The target is 3-hydroxyacyl-ACP dehydratase from Campylobacterota.

Target sequence: MIDFPIPHIPPIKFVDSLISSDEKNASVKIKFDQIPTIGMLVEAAAQSSSGIDDGNKEKIQMGFLIALKNIKLLEEPLSKEYILNIHLDHKIENFKSFSFIVLDNDKKVASGSISISLEEV

Starting minibinder: MRKKVIELNAKLSKEQIEEVKKLMKEGYQPFFAFKNGKFIIVLYSKNGEIKEIEVKKSVKNVII

The two are predicted to dock like this:
């Protein structure tokens, strides 16, 4: 397993494009410059969660991961590109919880749940 | 056919959450990373300053 290197000039963005979204779901194309580790896939899930429609341009918010639950690597990652499907499970105040699946074509590569704290900047 | 996979869980403490919030207000941008077998939150500033916070993980085997 290759460790994710110390970041060069930020931000490191794994989200390539938004394929579709609604008020609870997003499908996101994610890309990496190397075969990703599970940590990179989890960060891609966190970045993809912003694709779920929050509807408010007047407030700028940034999120960060506060919890990971039931994260599984179901198959060995062999690609640099994936589809990440993410679902908003619930939100309370500035906290949101999501579940996600990473797909290489039709193959499930990873799954899990994340919690994110949203902060005004 | 049944498979053994690793299940990973991790959570920031309340103190770590407040530290990240403070650094974000100072202009740092956080992201999650896996480095040397550890989960970390890496925080970058516009001036190229880097801070790291280790996130303690737990691991168990599950059958799927």
């Amino acid at each position: 397993m290759i460790d994710f290197p110390i970041p060069h000039i930020p931000p490191i963005k794994f989200v390539d494009s938004l394929i579709s979204s609604d008020e609870k779901n997003a499908s996101v194309k994610i890309k990496f410059d190397q075969i990703p580790t599970i940590g990179m896939l989890v960060e891609a899930a966190a970045q993809s969660s912003s694709g779920i429609d929050d509807g408010n341009k007047e407030k700028i918010q940034m999120g960060f991961l506060i919890a990971l639950k039931n994260i599984k690597l179901l198959e060995e990652p062999l690609s640099k590109e994936y589809i990440l499907n993410i679902h908003l499970d619930h939100k309370i105040e500035n906290f949101k919880s999501f579940s996600f699946i990473v797909l290489d074509n039709d193959k499930k590569v990873a799954s899990g749940s994340i919690s994110i704290s949203l902060e005004e900047v | 056919m049944r498979k053994k996979v690793i299940e990973l869980n991790a959570k920031l403490s309340k103190e770590q959450i407040e530290e990240v919030k403070k650094l974000m207000k100072e202009g740092y941008q956080p992201f999650f990373a896996f480095k040397n077998g550890k989960f970390i939150i890496v925080l970058y500033s516009k001036n190229g300053e880097i801070k790291e916070i280790e996130v303690k993980k737990s691991v168990k085997n599950v059958i799927i």

Every structure here, and every rise or fall in binding, is a computed prediction that no experiment has checked.

## Round 1: position 44

We begin with phenylalanine in place of the binder's Tyr44, a strand residue that grazes the target's Ile6, His8, Ile9 and Pro10. Predicted binding is essentially unchanged, and we keep the starting design. Phe44 has no lasting contact with the target, so the tyrosine hydroxyl probably contributes little.

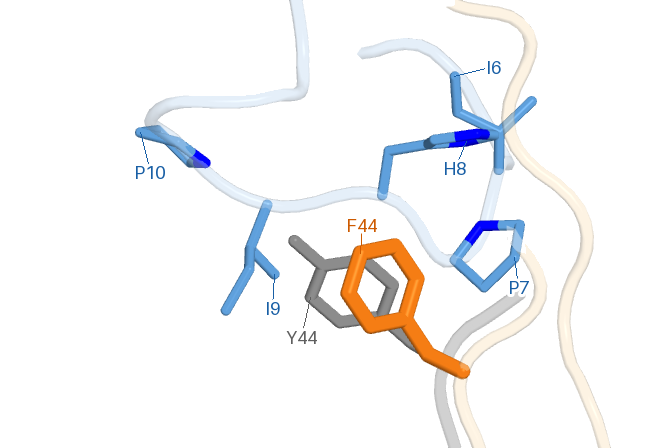
Phenylalanine in place of Tyr44 near target residues Ile6 to Pro10, with the old side chain gray, the new one orange and the target blue. Dashes in these pictures mark polar contacts in a single prediction; a bond that most other predictions lack is treated as absent in the text.

## Round 2: positions 7 and 62

Next come threonine in place of the binder's Glu7 and aspartate in place of Val62. Both original residues lie against the target's Lys72, and Glu7 also touches Asn70. The pair is inferior by the score. Thr7 keeps both neighbors and hydrogen-bonds to Lys72, but Asp62 lets go of it. Losing valine's nonpolar contact may be the cost, though the two replacements are not separated here.

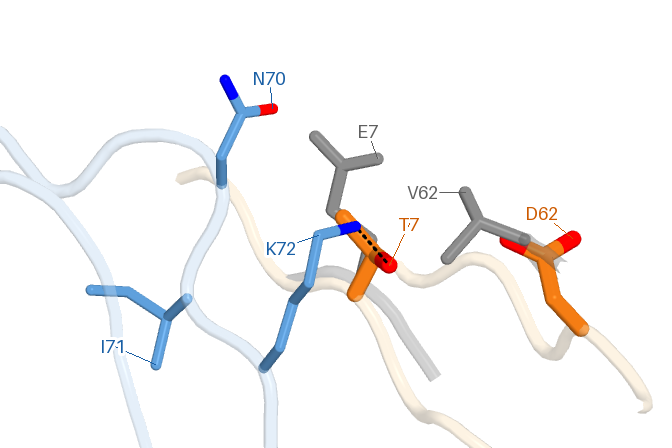
Threonine in place of Glu7 and aspartate in place of Val62, beside target Asn70, Ile71 and Lys72.

## Round 3: positions 9 and 44

Now the binder has aspartate in place of Asn9, which hydrogen-bonds to the backbone of target Asn70, and threonine in place of the lightly engaged Tyr44. The result is a predicted loss. Asp9 keeps the hydrogen bond, while Thr44 makes no stable contact. Elsewhere, the binder gains contacts with target Leu74 and Phe14, but its Leu8 leaves target Ile38 and its Val62 leaves Lys72. That shift in packing may matter, but we cannot assign it to either replacement.

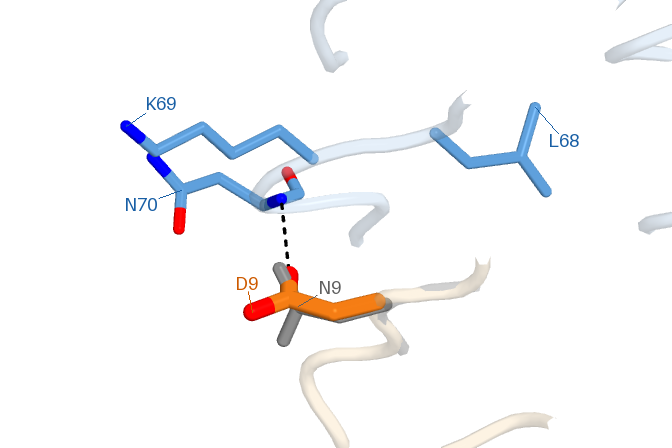
Aspartate in place of Asn9, with target Leu68, Lys69 and Asn70.

## Round 4: position 20

Consider tryptophan in place of Val20, which sits in the binder's helix against the target's Phe64. This is predicted to weaken binding sharply. The complex can no longer be modelled with confidence, so there are no new contacts to trust. Plausibly, a space that suits valine cannot take the much larger indole ring.

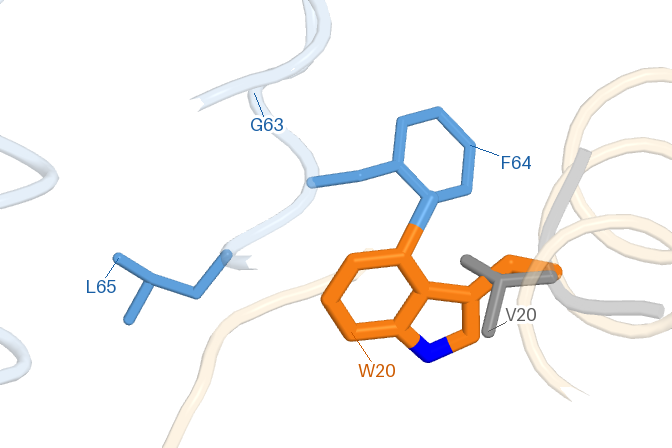
Tryptophan in place of Val20, by target Gly63, Phe64 and Leu65.

## Round 5: positions 5 and 21

We try histidine in place of both Val5 and Lys21 of the binder. Val5 rests on target Lys72, while Lys21, in the helix, lies against target Phe64 and forms a salt bridge with Glu119. A large predicted loss follows. His5 touches Lys72 and Leu74, and His21 keeps its packing and hydrogen-bonds to target Ser117. The salt bridge is gone, however, as is the binder's Val62 contact with Lys72. A mostly neutral histidine is probably a poor substitute for lysine beside a glutamate, although His5 may share the blame.

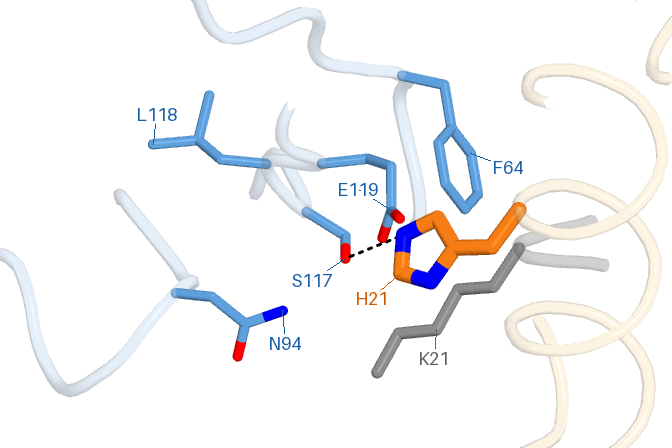
Histidine in place of Lys21, with target Phe64, Ser117 and Glu119.

## Round 6: position 42

Here we put histidine in place of the binder's Val42, a strand residue with no regular target partner. By the score, the design is level with the best design so far, which stays. His42 finds no partner either, which may explain why little changes despite added packing elsewhere on target Phe14, Ile38 and Ile71.

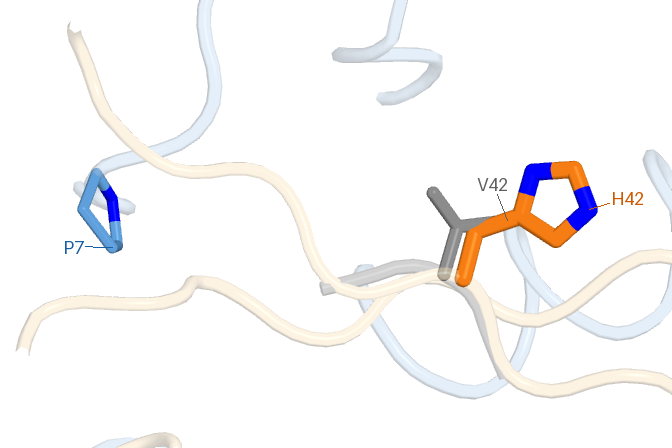
Histidine in place of Val42, with target Pro7.

## Round 7: position 62

This round has a single replacement, glutamate in place of the binder's Val62, which leans on target Lys72. It is predicted to weaken binding. We might expect a salt bridge, but Glu62, like Asp62 before it, fails to hold the lysine. The likely lesson is that this position does better with a nonpolar side chain against lysine's hydrocarbon stem than with an opposite charge.

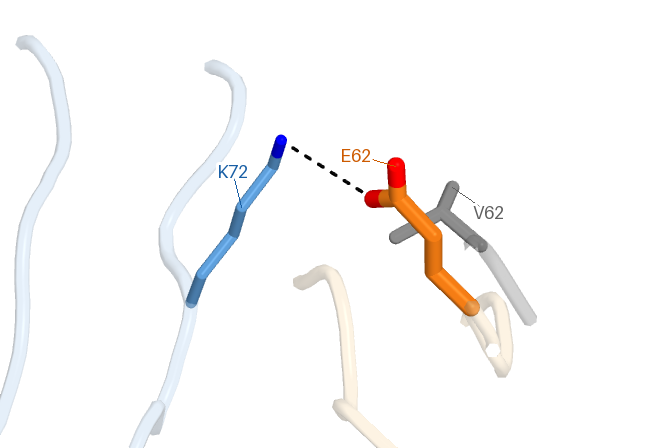
Glutamate in place of Val62, near target Lys72.

## Round 8: positions 32 and 44

Take alanine in place of the binder's Phe32, with threonine again in place of the peripheral Tyr44. Phe32 nestles among Gly39, Val42 and Glu43 of a target helix and Leu65 and Leu68 of a target strand. The combination proves inferior by the score. Ala32 keeps a backbone hydrogen bond to Glu43 but packs only on Leu65, and Thr44 touches target Pro10. The binder's Ile6 gains backbone pairing with target Leu73, while Val62 loses Lys72. The space left by the Phe32 ring is a likely cause, though Thr44 may contribute.

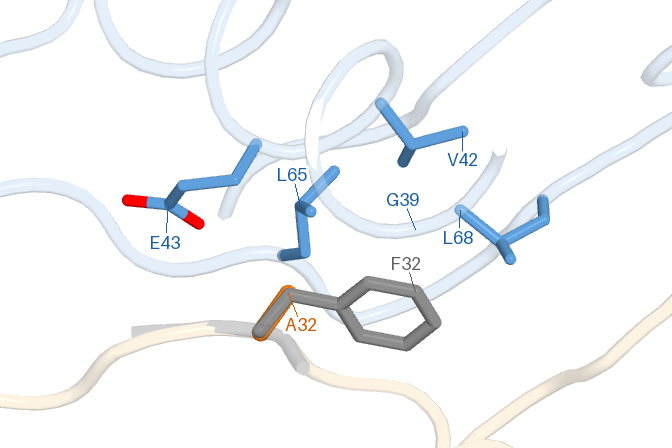
Alanine in place of Phe32, among target Gly39, Val42, Glu43, Leu65 and Leu68.

## Round 9: positions 33 and 52

On the binder's strands, we now have valine in place of Ala33, which brushes target Phe4, and tryptophan in place of Glu52, which has no persistent contact. This gives a predicted loss. Val33 does not engage the target, while Trp52 reaches target Ile2. Contacts also appear with target Ile9, Ile38 and Leu74, and the binder's Val62 slips off Lys72. These mixed changes offer no clear explanation.

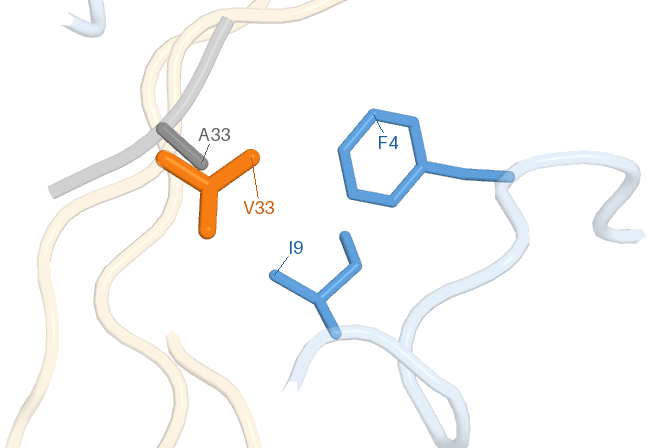
Valine in place of Ala33, near target Phe4 and Ile9.

## Round 10: position 8

We turn to tyrosine in place of Leu8, in the binder's first strand. The leucine touches target Ile38, and its backbone hydrogen-bonds to that of Ile71. The replacement is predicted to strengthen binding, and this becomes the best design so far. Tyr8 preserves the backbone pairing and packs on both isoleucines, and the binder's Phe34 also meets Ile38. The broader aromatic ring probably covers this hydrophobic patch more fully.

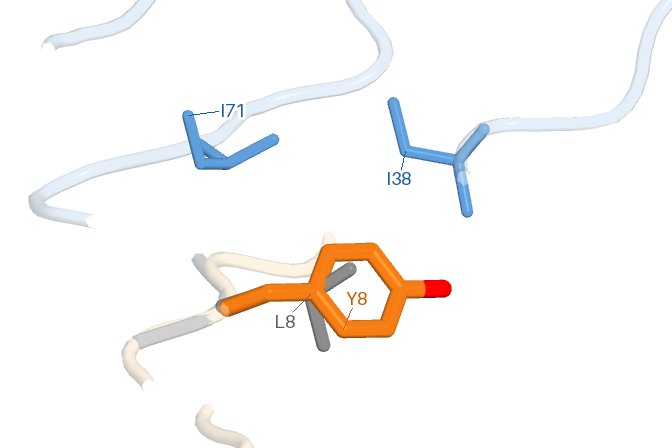
Tyrosine in place of Leu8, with target Ile38 and Ile71.

## Round 11: positions 7 and 55

With Tyr8 carried forward, we add glutamine in place of Glu7 and methionine in place of Val55. The binder's Glu7 lies against target Asn70 and Lys72, hydrogen-bonding to the former, while Val55, in a loop, makes no lasting contact. The design is superior by the score, so both replacements join the best design so far.

Gln7 hydrogen-bonds to both Asn70 and Lys72, Met55 reaches target Ile66 and Leu68, and the binder's Lys11 settles on target Ala67. An amide can both donate and accept hydrogen bonds, and methionine offers a longer nonpolar reach than valine. Either or both could account for the gain.

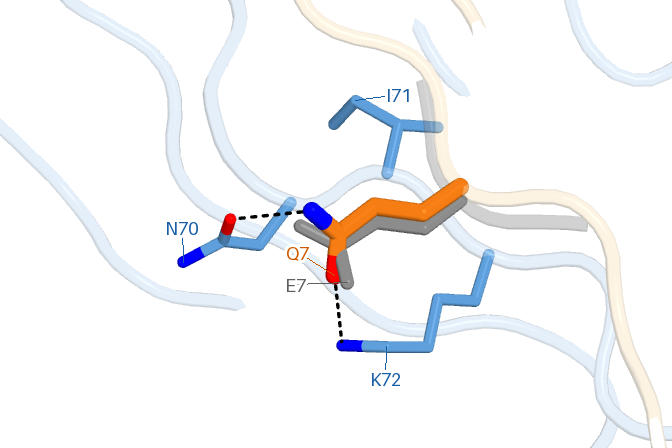
Glutamine in place of Glu7, beside target Asn70, Ile71 and Lys72.

## Round 12: positions 9 and 64

We revisit aspartate in place of the binder's Asn9, partner to the target's Asn70 backbone, now with valine in place of Ile64, which touches target Lys72. Predicted binding holds steady, and neither replacement is kept. Both new residues preserve the old contacts, which probably explains the tie, and the binder's Ala10 adds packing on target Leu68.

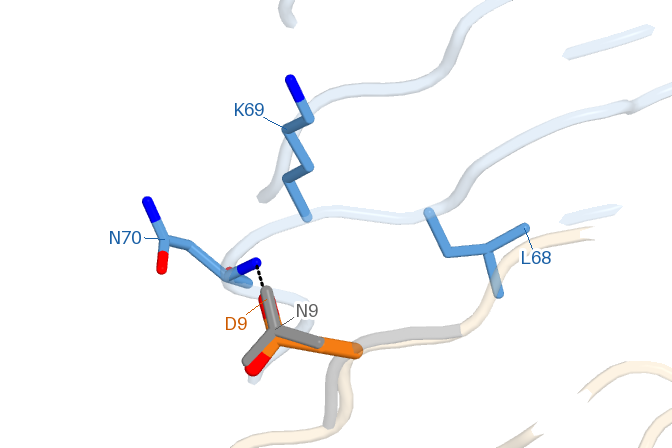
Aspartate in place of Asn9, near target Leu68, Lys69 and Asn70.

## Round 13: positions 9 and 32

This time, aspartate in place of the binder's Asn9, at the target's Asn70 backbone, comes with alanine in place of Phe32, the ring lodged between target helix and strand. We see a predicted loss. Asp9 keeps its hydrogen bond, but Ala32 retains only Glu43 as a partner. Although the binder's Phe39 picks up target Ile38 and Val42, Gln29 leaves target Met62, and Val62 and Ile64 leave Lys72. Since Asp9 was tolerated in the previous round, the missing ring is the likelier cause.

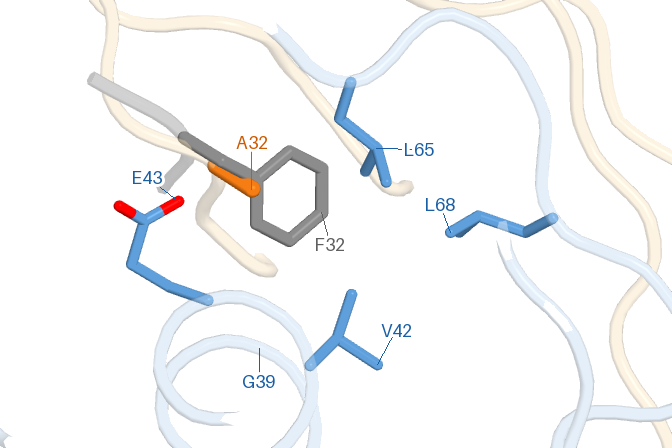
Alanine in place of Phe32, facing target Gly39, Val42, Glu43, Leu65 and Leu68.

## Round 14: position 11

Now for tyrosine in place of Lys11, which sits in the binder's first strand against target Ala67. The design is far inferior by the score. Tyr11 still touches Ala67, but the binder's Val62 and Ile64 both come away from target Lys72. A rigid ring might disturb how the binder sits, though the local contacts do not explain so large a drop.

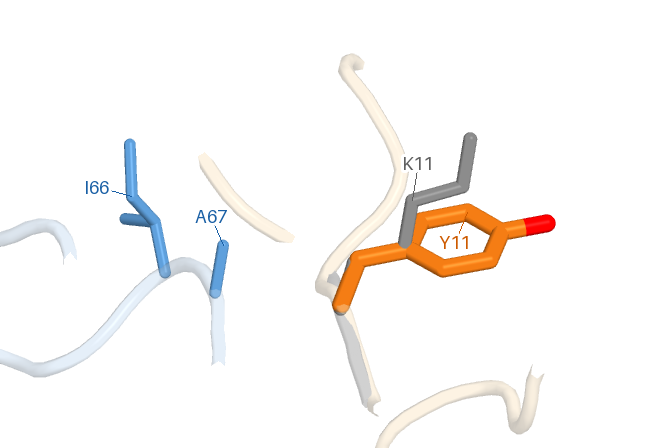
Tyrosine in place of Lys11, beside target Ile66 and Ala67.

## Round 15: positions 9 and 22

We pair aspartate in place of the binder's Asn9, bonded to the target's Asn70 backbone, with arginine in place of Lys22, a helix residue with no steady partner. There is no appreciable predicted gain or loss, and the best design so far stands. Asp9 keeps the bond and Arg22 stays unengaged, which fits the flat result. The binder's Ala10 gains target Leu68, while Ile64 loses Lys72.

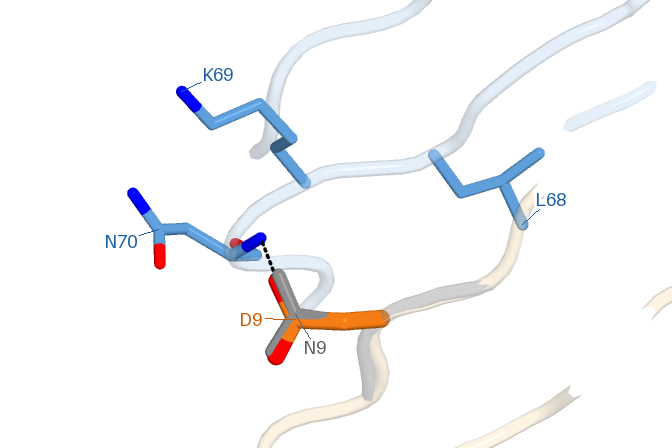
Aspartate in place of Asn9, alongside target Leu68, Lys69 and Asn70.

## Round 16: positions 29 and 45

Here the binder has isoleucine in place of Gln29, which rests on target Met62, and arginine in place of Ser45, which has no regular contact. The score barely moves, and neither is adopted. Ile29 still touches Met62 and Arg45 finds no partner, so both positions seem tolerant. The binder's Phe31 loses target Phe14, and Ile64 loses Lys72, at no evident net cost.

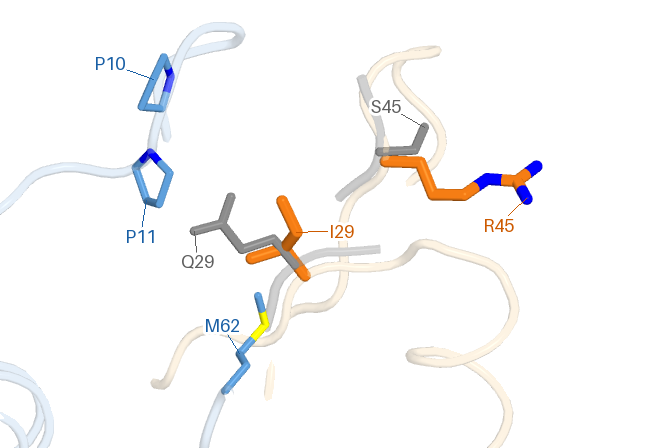
Isoleucine in place of Gln29 and arginine in place of Ser45, with target Pro10, Pro11 and Met62.

## What this target wants

The overall best design comes from round 11 and carries Gln7, Tyr8 and Met55. It is far superior to the start by the score, and its interface is modelled with confidence.

Final sequence: MRKKVIQYNAKLSKEQIEEVKKLMKEGYQPFFAFKNGKFIIVLYSKNGEIKEIEMKKSVKNVII

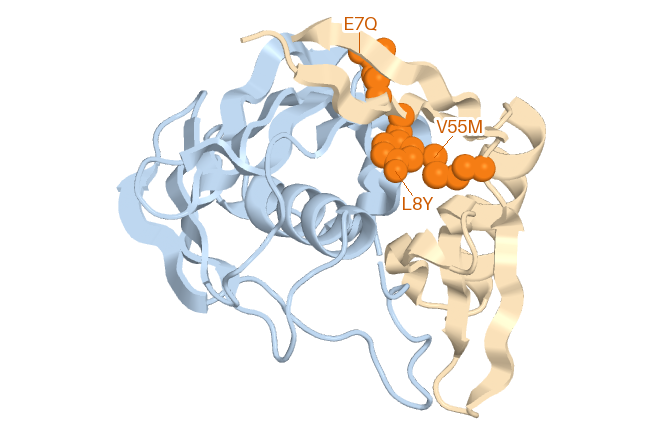
The whole final complex, with the target pale blue, the binder pale orange and the side chains that differ from the start as orange spheres.

The predictions favor a binder strand whose positions 8, 10 and 12 pair with the target backbone between Ile66 and Ile71. On that strand, they favor tyrosine at 8 against target Ile71. Glutamine at 7, bonding to target Asn70 and Lys72, and methionine at loop position 55, covering target Ile66 and Leu68, are favored as a pair.

They also favor keeping the binder's aromatic Phe32 between the target's helix and strand, a compact Val20 against target Phe64, and nonpolar Val62 against target Lys72. The positive charge of the binder's Lys21 opposite target Glu119 appears worth preserving, though it was never tested alone. Binder positions 22, 29, 42 and 45 accept the replacements tried with little predicted change.

The predictions argue against tryptophan at 20, tyrosine at 11, acids at 62 and histidines at 5 and 21 together, and probably against cutting Phe32 down to alanine.